# Side-chain replacements in a nanobody against Turicibacter ferredoxin

Target, ferredoxin from Turicibacter: MSTRYQECVDECLACMKACNFCFNACLIDDHMEPFAHCIHLTKDCADICSFVAKALSSQTNFKNQLCQVCAEICRVCSVECMKHAHTYQHCLRCAQACESCAIACDKVLEVY

Starting nanobody, numbered sequentially rather than by an antibody scheme: EVQLVESGGGLVQAGGSLRLSCVASGIDFSLKNVAWYRQPPGNERDWVATIFSTRIYYADSVKGRFTVSRDNAKNTLYLQMNSLEPEDTATYYCWDLRRNIWGQGTLVTVSS

Structure prediction before any mutation:
């Protein structure tokens, strides 16, 4: 597995962890309503990142399609988390991890 | 000590333009993960725009009117604000996401 694919796997796993932590932190907050979009997007982002990490590790024939979707979901999630990042550290960390993962997915796509 | 210093704020009439600068001082500094936020008088701080490495994201309220740029040789982040409206009146802050360092802010007042 090339260096860029290994980086993408690693970034997807890190993003999955950050998104799951943020998802749970938003859910247990006393005022969940401001986090409704963040909760949904962090769940979607964690799920796609987990799947892409597994698929790339097993040399999927669909790496371009999967990395494209993953990068798009990660960027949308990152933007949503930035709305709360100045107050909530878990949102800042999630936004940063999502952007780093999107960049890694883009590098896989640029080969083609 | 690393510091961020915003400048370029002032009084401007509606429809006008203004360019804000954020200069990073201190030891070696990279403008790869930086953001602009604003705080309208009496309100909470709002996200304006973020640079994540090579991508720039904007809040919906400023898309098409505001442009972020940077000059890495000068360690300077810029916010070009066009078609200003009274609702853009706020103290504008730059934020280094990696170091979690905020500037002191620069006041922009847009008169009717």
């Amino acid at each position: 597995m090339s260096t860029r694919y290994q980086e993408c796997v690693d970034e997807c796993l890190a993003c999955m962890k950050a998104c799951n932590f943020c998802f749970n932190a938003c859910l247990i907050d006393d005022h969940m309503e401001p986090f409704a979009h963040c909760i949904h997007l962090t769940k979607d982002c964690a799920d796609i990142c987990s799947f892409v990490a597994k698929a790339l590790s097993s040399q999927t024939n669909f790496k371009n399609q999967l990395c494209q979707v993953c990068a798009e979901i990660c960027r949308v999630c990152s933007v949503e988390c930035m709305k709360h990042a100045h107050t909530y550290q878990h949102c800042l960390r999630c936004a940063q991890a999502c952007e780093s993962c999107a960049i890694a997915c883009d590098k896989v796509l640029e080969v083609y | 000590e690393v510091q961020l210093v915003e400048s370029g704020g002032g009084l401007v009439q509606a429809g006008g333009s203004l360019r804000l600068s954020c200069v990073a001082s201190g030891i070696d500094f990279s403008l790869k993960n930086v953001a602009w936020y604003r705080q309208p008088p009496g309100n909470e701080r709002d996200w304006v725009a973020t640079i994540f490495s090579t991508r720039i994201y904007y809040a919906d309220s400023v898309k098409g009117r505001f442009t972020v740029s940077r000059d890495n040789a000068k360690n300077t982040l810029y916010l070009q604000m066009n078609s200003l409206e009274p609702e853009d009146t706020a103290t504008y802050y730059c934020w280094d996401l990696r170091r979690n360092i905020w500037g002191q802010g620069t006041l922009v007042t847009v008169s009717s």

Every structure and binding outcome here is a computational prediction, not a measurement.

## 1. Position 50

p.Thr50Val in the binder is expected to lower affinity sharply. In CDR2, Thr50 rests against target Met82; with valine, no reliable complex emerges. Valine is similar in size but lacks the hydroxyl, and the contacts do not explain why that matters. The starting design remains the current lead.

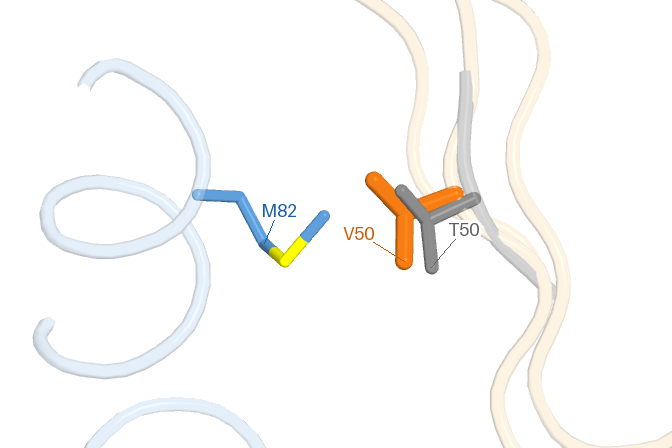
p.Thr50Val overlaid on the earlier pose near target Met82, with the old side chain gray, the new one orange and the target blue. Here and below, any dashes link polar atoms that lie close in one sampled model; the description keeps to bonds found in a majority of the models.

## 2. Positions 32, 34 and 54

The p.Lys32Arg + p.Val34Met + p.Thr54Lys variant's predicted affinity increases, making it the current lead. None of these CDR1 and CDR2 positions holds a steady target contact before or after. Elsewhere, binder Phe52 gains packing on target Ser78, and binder Leu97 on target Ala95 and Gln96. The benefit may be indirect, and no single replacement can be credited.

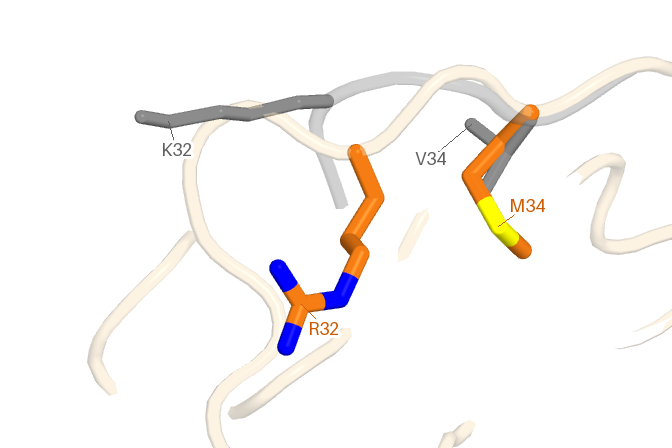
p.Lys32Arg and p.Val34Met, the old binder overlaid on the new pose, with no target residue close enough to draw.

## 3. Position 57

When introduced into this binder, p.Tyr57Met greatly impairs predicted binding. Tyr57, in CDR2, packs against target Val79; methionine keeps that contact and adds target Val76. Extra contact is thus no guarantee, and a rigid ring may suit this surface better than a flexible chain.

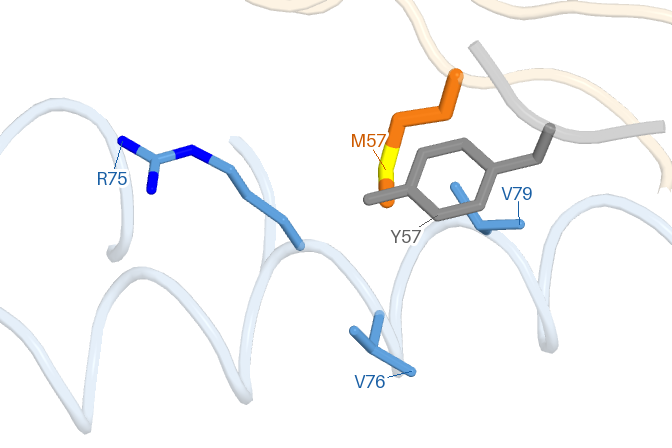
p.Tyr57Met beside target Arg75, Val76 and Val79.

## 4. Position 97

p.Leu97Tyr is expected to weaken binding severely. In CDR3, Leu97 nestles among target Met82, Ala95, Gln96 and Glu99, and its backbone hydrogen-bonds to Gln96. Tyrosine leaves the binder without a dependable pose, perhaps because its ring is too large for the space.

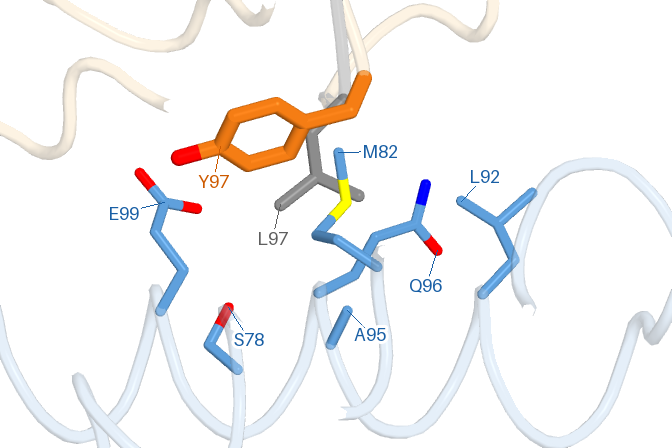
p.Leu97Tyr among target Met82, Ala95, Gln96 and Glu99.

## 5. Position 33

The p.Asn33Ser variant's computed affinity rises, and it becomes the current lead. Asn33, in CDR1, hydrogen-bonds to target Ser78 and leans on target Met82 and Glu99. Serine instead hydrogen-bonds to Glu99 through both side chain and backbone. A small donor appears to suit this carboxylate, even though binder Phe52 loses contact with target Ser78.

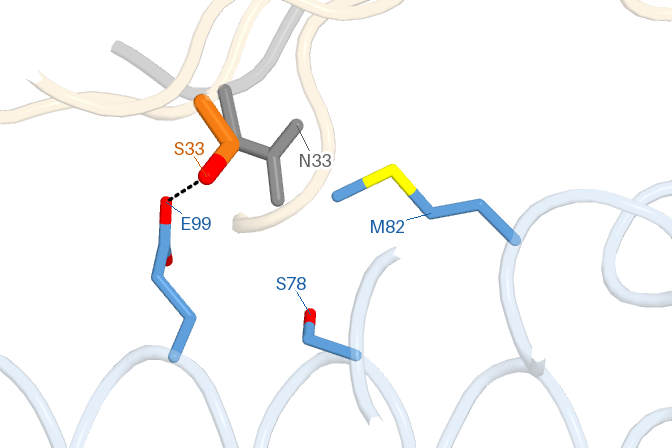
p.Asn33Ser near target Ser78, Met82 and Glu99.

## 6. Positions 31 and 57

Introduced together, p.Leu31Tyr + p.Tyr57Leu impair modelled binding. In CDR1, Leu31 grazes target Ile103, and tyrosine only brushes that residue and target Glu99. Leu57 extends its packing from target Val79 to Arg75 and Val76, while binder Ser33 loses its backbone bond to target Glu99. Losing the ring at 57 may again be costly, although neither replacement is isolated.

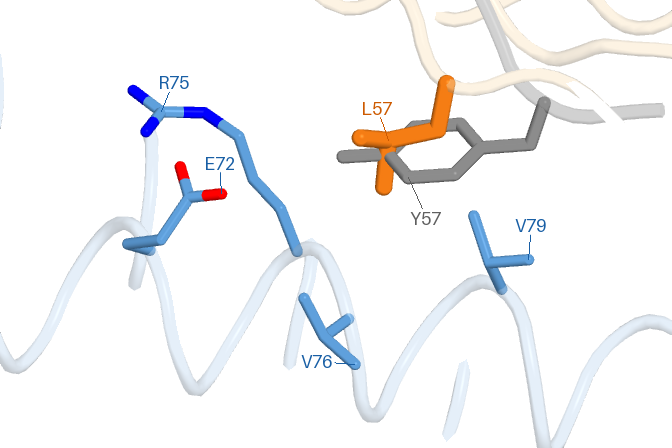
p.Tyr57Leu beside target Glu72, Arg75, Val76 and Val79.

## 7. Positions 55, 97 and 100

p.Arg55Gln + p.Leu97Thr + p.Asn100Phe is expected to reduce affinity greatly. In CDR2, Gln55 trades a salt bridge with target Glu72 for a hydrogen bond. In CDR3, Phe100 touches target Leu92, as asparagine does. Thr97 gains a hydrogen bond to target Glu99 but stops packing on Ala95, Gln96 and Glu99, and binder Ser33 and Arg98 each lose a hydrogen bond. The thinner packing at 97 is one plausible cause.

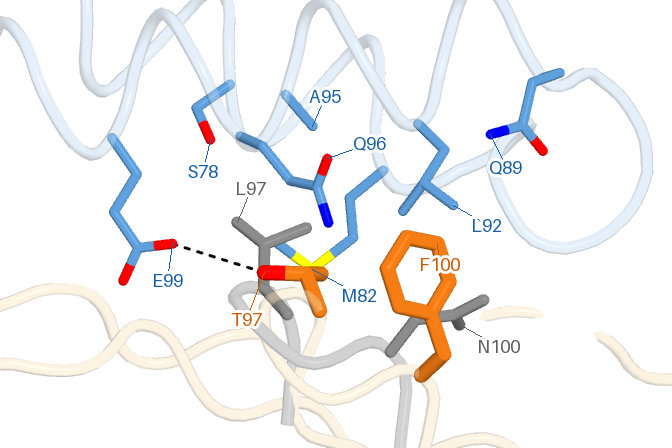
p.Leu97Thr and p.Asn100Phe near target Met82, Leu92, Gln96 and Glu99.

## 8. Position 57

The p.Tyr57Phe variant's predicted affinity is roughly maintained, and the current lead keeps its tyrosine. Phenylalanine preserves the contact with target Val79 and adds target Arg75. Set beside methionine and leucine, this suggests that the aromatic ring matters more than its hydroxyl.

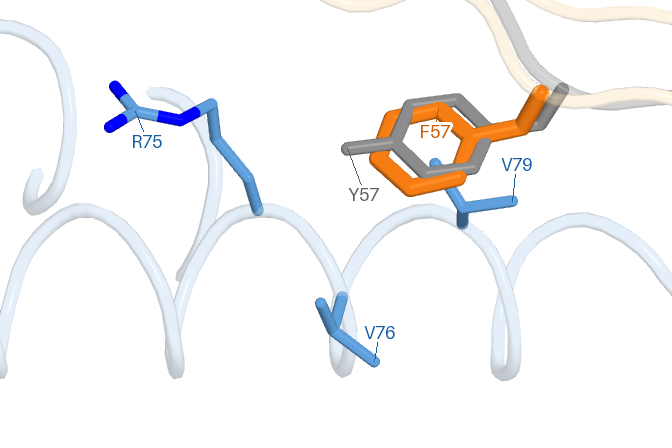
p.Tyr57Phe beside target Arg75, Val76 and Val79.

## 9. Positions 29, 31 and 33

When introduced into CDR1, p.Phe29Leu + p.Leu31Gly + p.Ser33Asn has little effect on predicted binding and is not carried forward. Position 29 makes no steady contact either way, and Gly31 gives up a faint touch on target Ile103. Asn33 retains a hydrogen bond to target Glu99 but loses the backbone one. Binder Phe52 gains packing on target Ser78, Val79 and Met82, which may compensate.

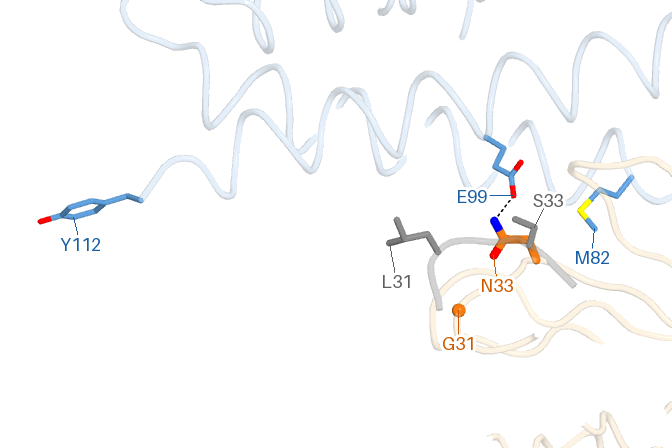
p.Ser33Asn and p.Leu31Gly near target Met82, Glu99 and Tyr112.

## 10. Positions 28 and 55

p.Asp28Ile + p.Arg55Ala is expected to raise affinity, and this variant becomes the current lead. Position 28, in CDR1, has no steady target contact before or after. Arg55 forms a salt bridge with target Glu72 but also presses against the like-charged target Arg75; alanine loses the bridge and only skims Arg75. Binder Phe52 gains target Ser78, Val79 and Met82, while binder Ser33 loses its backbone bond. Relief of repulsion may outweigh the losses, though the two replacements are not tested separately.

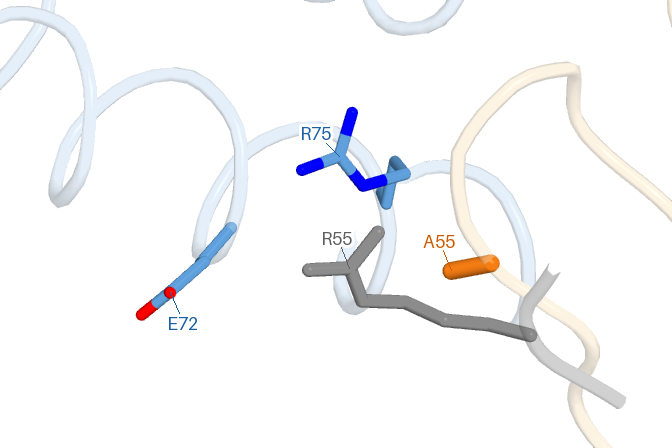
p.Arg55Ala near target Glu72 and Arg75.

## 11. Position 33

The p.Ser33Asn variant's predicted affinity falls steeply. Both residues hydrogen-bond to and pack against target Glu99, so the visible losses lie nearby: binder Arg32 leaves target Ile103, and binder Phe52 leaves target Ser78 and Glu99. The larger amide may unsettle its neighbors. Its tolerance in variant 9 suggests that the cost depends on the surrounding sequence.

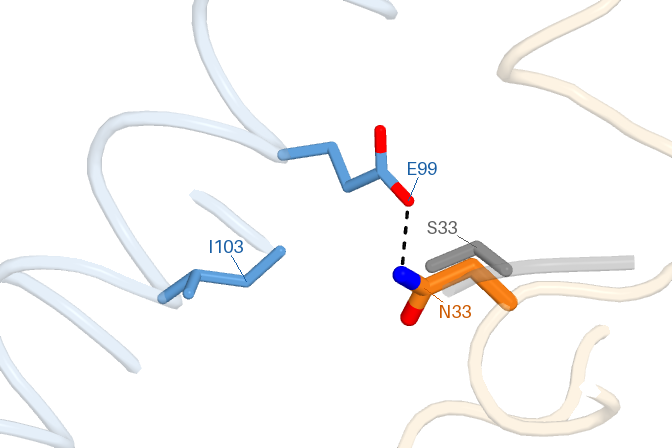
p.Ser33Asn beside target Glu99 and Ile103.

## 12. Positions 32, 52 and 97

Introduced together, p.Arg32Gly + p.Phe52His + p.Leu97Arg severely impair modelled binding. In the current lead, Arg32 forms a salt bridge with target Glu99 and touches target Ile103, while Phe52, in CDR2, spans target Arg75, Ser78, Val79, Met82 and Glu99. The variant removes that bridge, makes the ring more polar and puts charge into the snug site at 97. No credible pose results, and any of the three could be responsible.

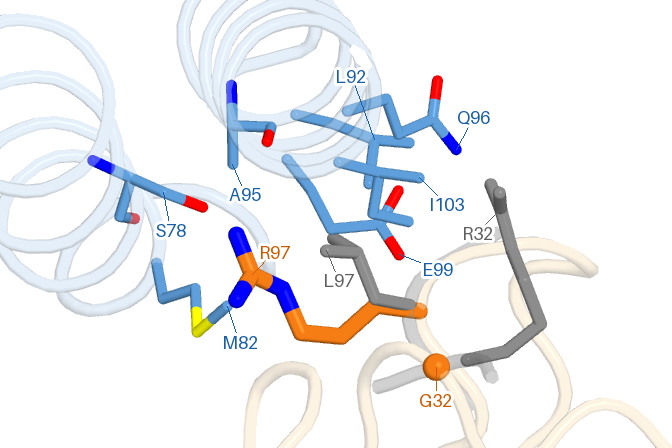
p.Leu97Arg and p.Arg32Gly overlaid on the earlier pose near target Met82, Gln96, Glu99 and Ile103.

## 13. Positions 52, 57 and 100

p.Phe52Lys + p.Tyr57Phe + p.Asn100Asp is expected to lower affinity markedly. The binder can no longer be placed with confidence. Phe57 is tolerated in variant 8, so suspicion falls on the new charges: Lys52 replaces a broadly packed ring near target Arg75 and Met82, and Asp100 replaces a neutral contact with target Leu92.

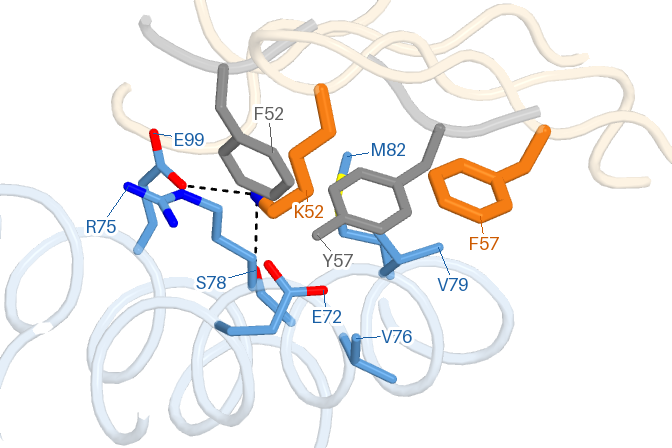
p.Phe52Lys and p.Tyr57Phe near target Arg75, Val79, Met82 and Glu99.

## 14. Positions 33, 50 and 95

The p.Ser33Asn + p.Thr50Met + p.Trp95Gly variant's computed affinity drops sharply, with no reliable pose. Glycine removes a CDR3 ring that covers target Met82 and Leu92, and methionine adds bulk where Thr50 meets target Met82. Both could hurt, but Asn33 alone already causes a large predicted loss, so their effects remain unknown.

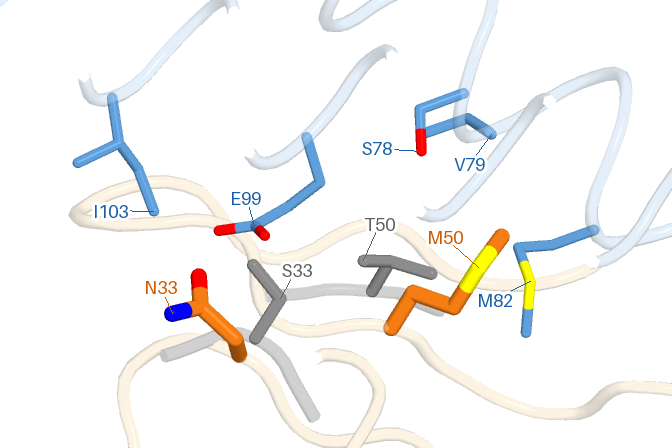
p.Thr50Met and p.Ser33Asn near target Val79, Met82 and Glu99.

## 15. Position 97

When introduced into this binder, p.Leu97Glu greatly impairs predicted binding, and no dependable complex forms. A carboxylate probably fits poorly where leucine packs against target Met82 and Ala95, and target Glu99 may repel it.

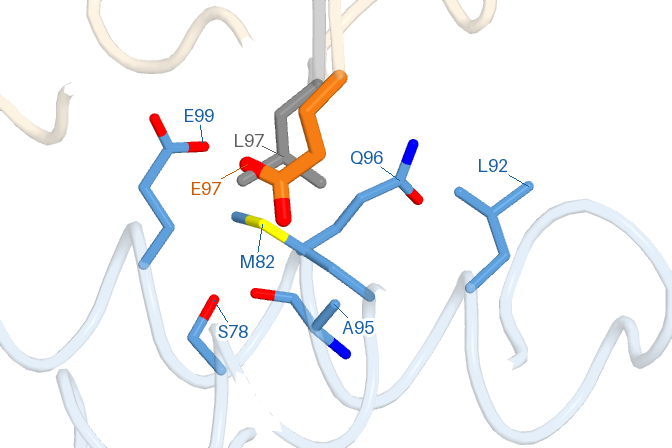
p.Leu97Glu among target Met82, Ala95, Gln96 and Glu99.

## 16. Position 97

p.Leu97Gly is expected to reduce affinity severely. The backbone hydrogen bond to target Gln96 survives, but all of leucine's packing disappears. Binder Arg32 also loses its salt bridge, and binder Phe52 slips off target Val79 and Met82. Leucine seems to steady the wider interface as well as fill its own site.

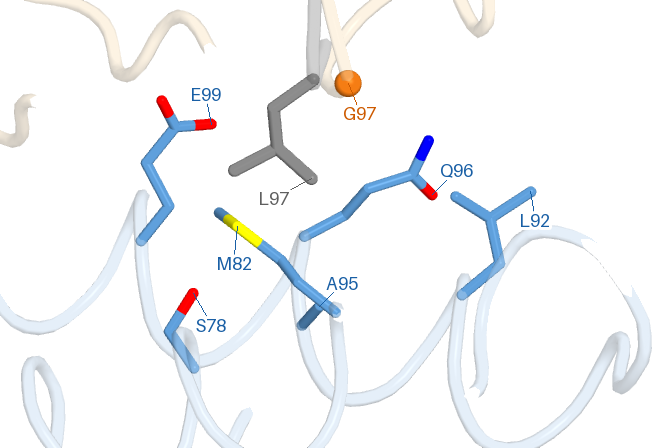
p.Leu97Gly near target Met82, Ala95, Gln96 and Glu99.

## 17. Positions 55, 98 and 100

The p.Ala55Gln + p.Arg98Pro + p.Asn100Ile variant's predicted affinity decreases greatly. Gln55 packs on target Arg75, and Ile100 keeps the contact with target Leu92. In CDR3, Pro98 loses arginine's backbone hydrogen bond to target Gln96, and binder Arg32 lets go of target Glu99 and Ile103. Proline lacks a backbone NH and constrains the loop, making it a likely but unproven cause.

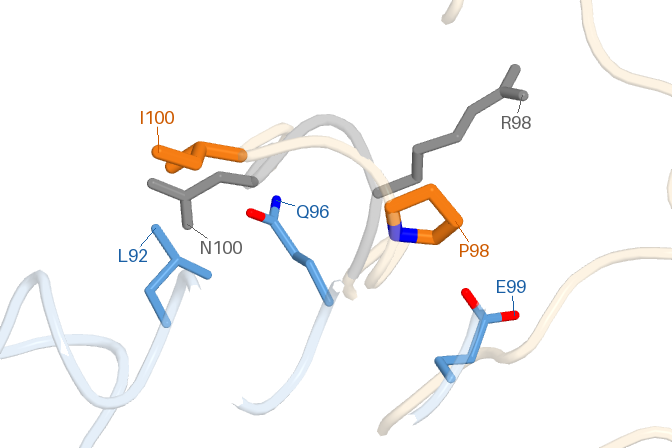
p.Asn100Ile and p.Arg98Pro near target Leu92, Gln96 and Glu99.

## What the predictions favor

The best design is variant 10, carrying p.Asp28Ile + p.Lys32Arg + p.Asn33Ser + p.Val34Met + p.Thr54Lys + p.Arg55Ala. It has a confidently modelled interface and is predicted to bind far better than the starting nanobody.

Final sequence: EVQLVESGGGLVQAGGSLRLSCVASGIIFSLRSMAWYRQPPGNERDWVATIFSKAIYYADSVKGRFTVSRDNAKNTLYLQMNSLEPEDTATYYCWDLRRNIWGQGTLVTVSS

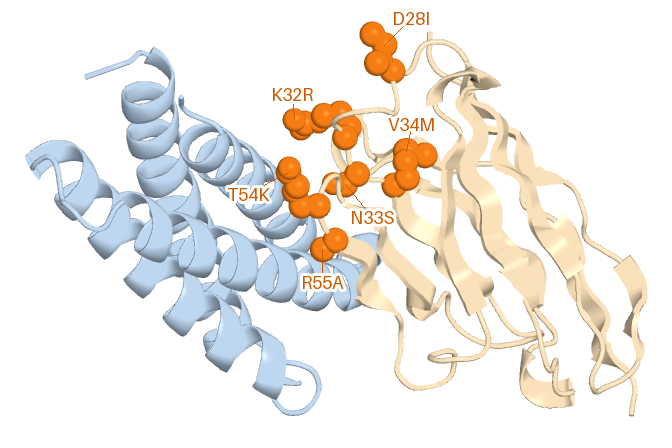
The final complex, with the target pale blue, the binder pale orange and side chains that differ from the start as orange spheres.

The predictions favor close packing on the target's helices around Val79, Met82 and Leu92. The binder supplies leucine at 97, an aromatic ring at 57 and threonine at 50. Phe52 and Trp95 also pack here, though neither is replaced alone. Framework residues Tyr37, Arg45, Trp47 and Trp102 extend the interface across target Val79, Met82, Lys83 and His86.

Among polar contacts, the models favor serine at binder position 33 and arginine at 32 facing target Glu99, with the binder backbone at 97 and 98 bonding to target Gln96. Binder Lys54 pairs with target Glu110, and a small neutral residue at binder position 55 appears to suit target Arg75.

The predictions argue against enlarging, shrinking or charging binder Leu97, removing the ring at 57, and placing valine at 50 or asparagine at 33. On evidence from combined replacements only, they also discourage positive charge beside target Arg75 and proline at binder position 98.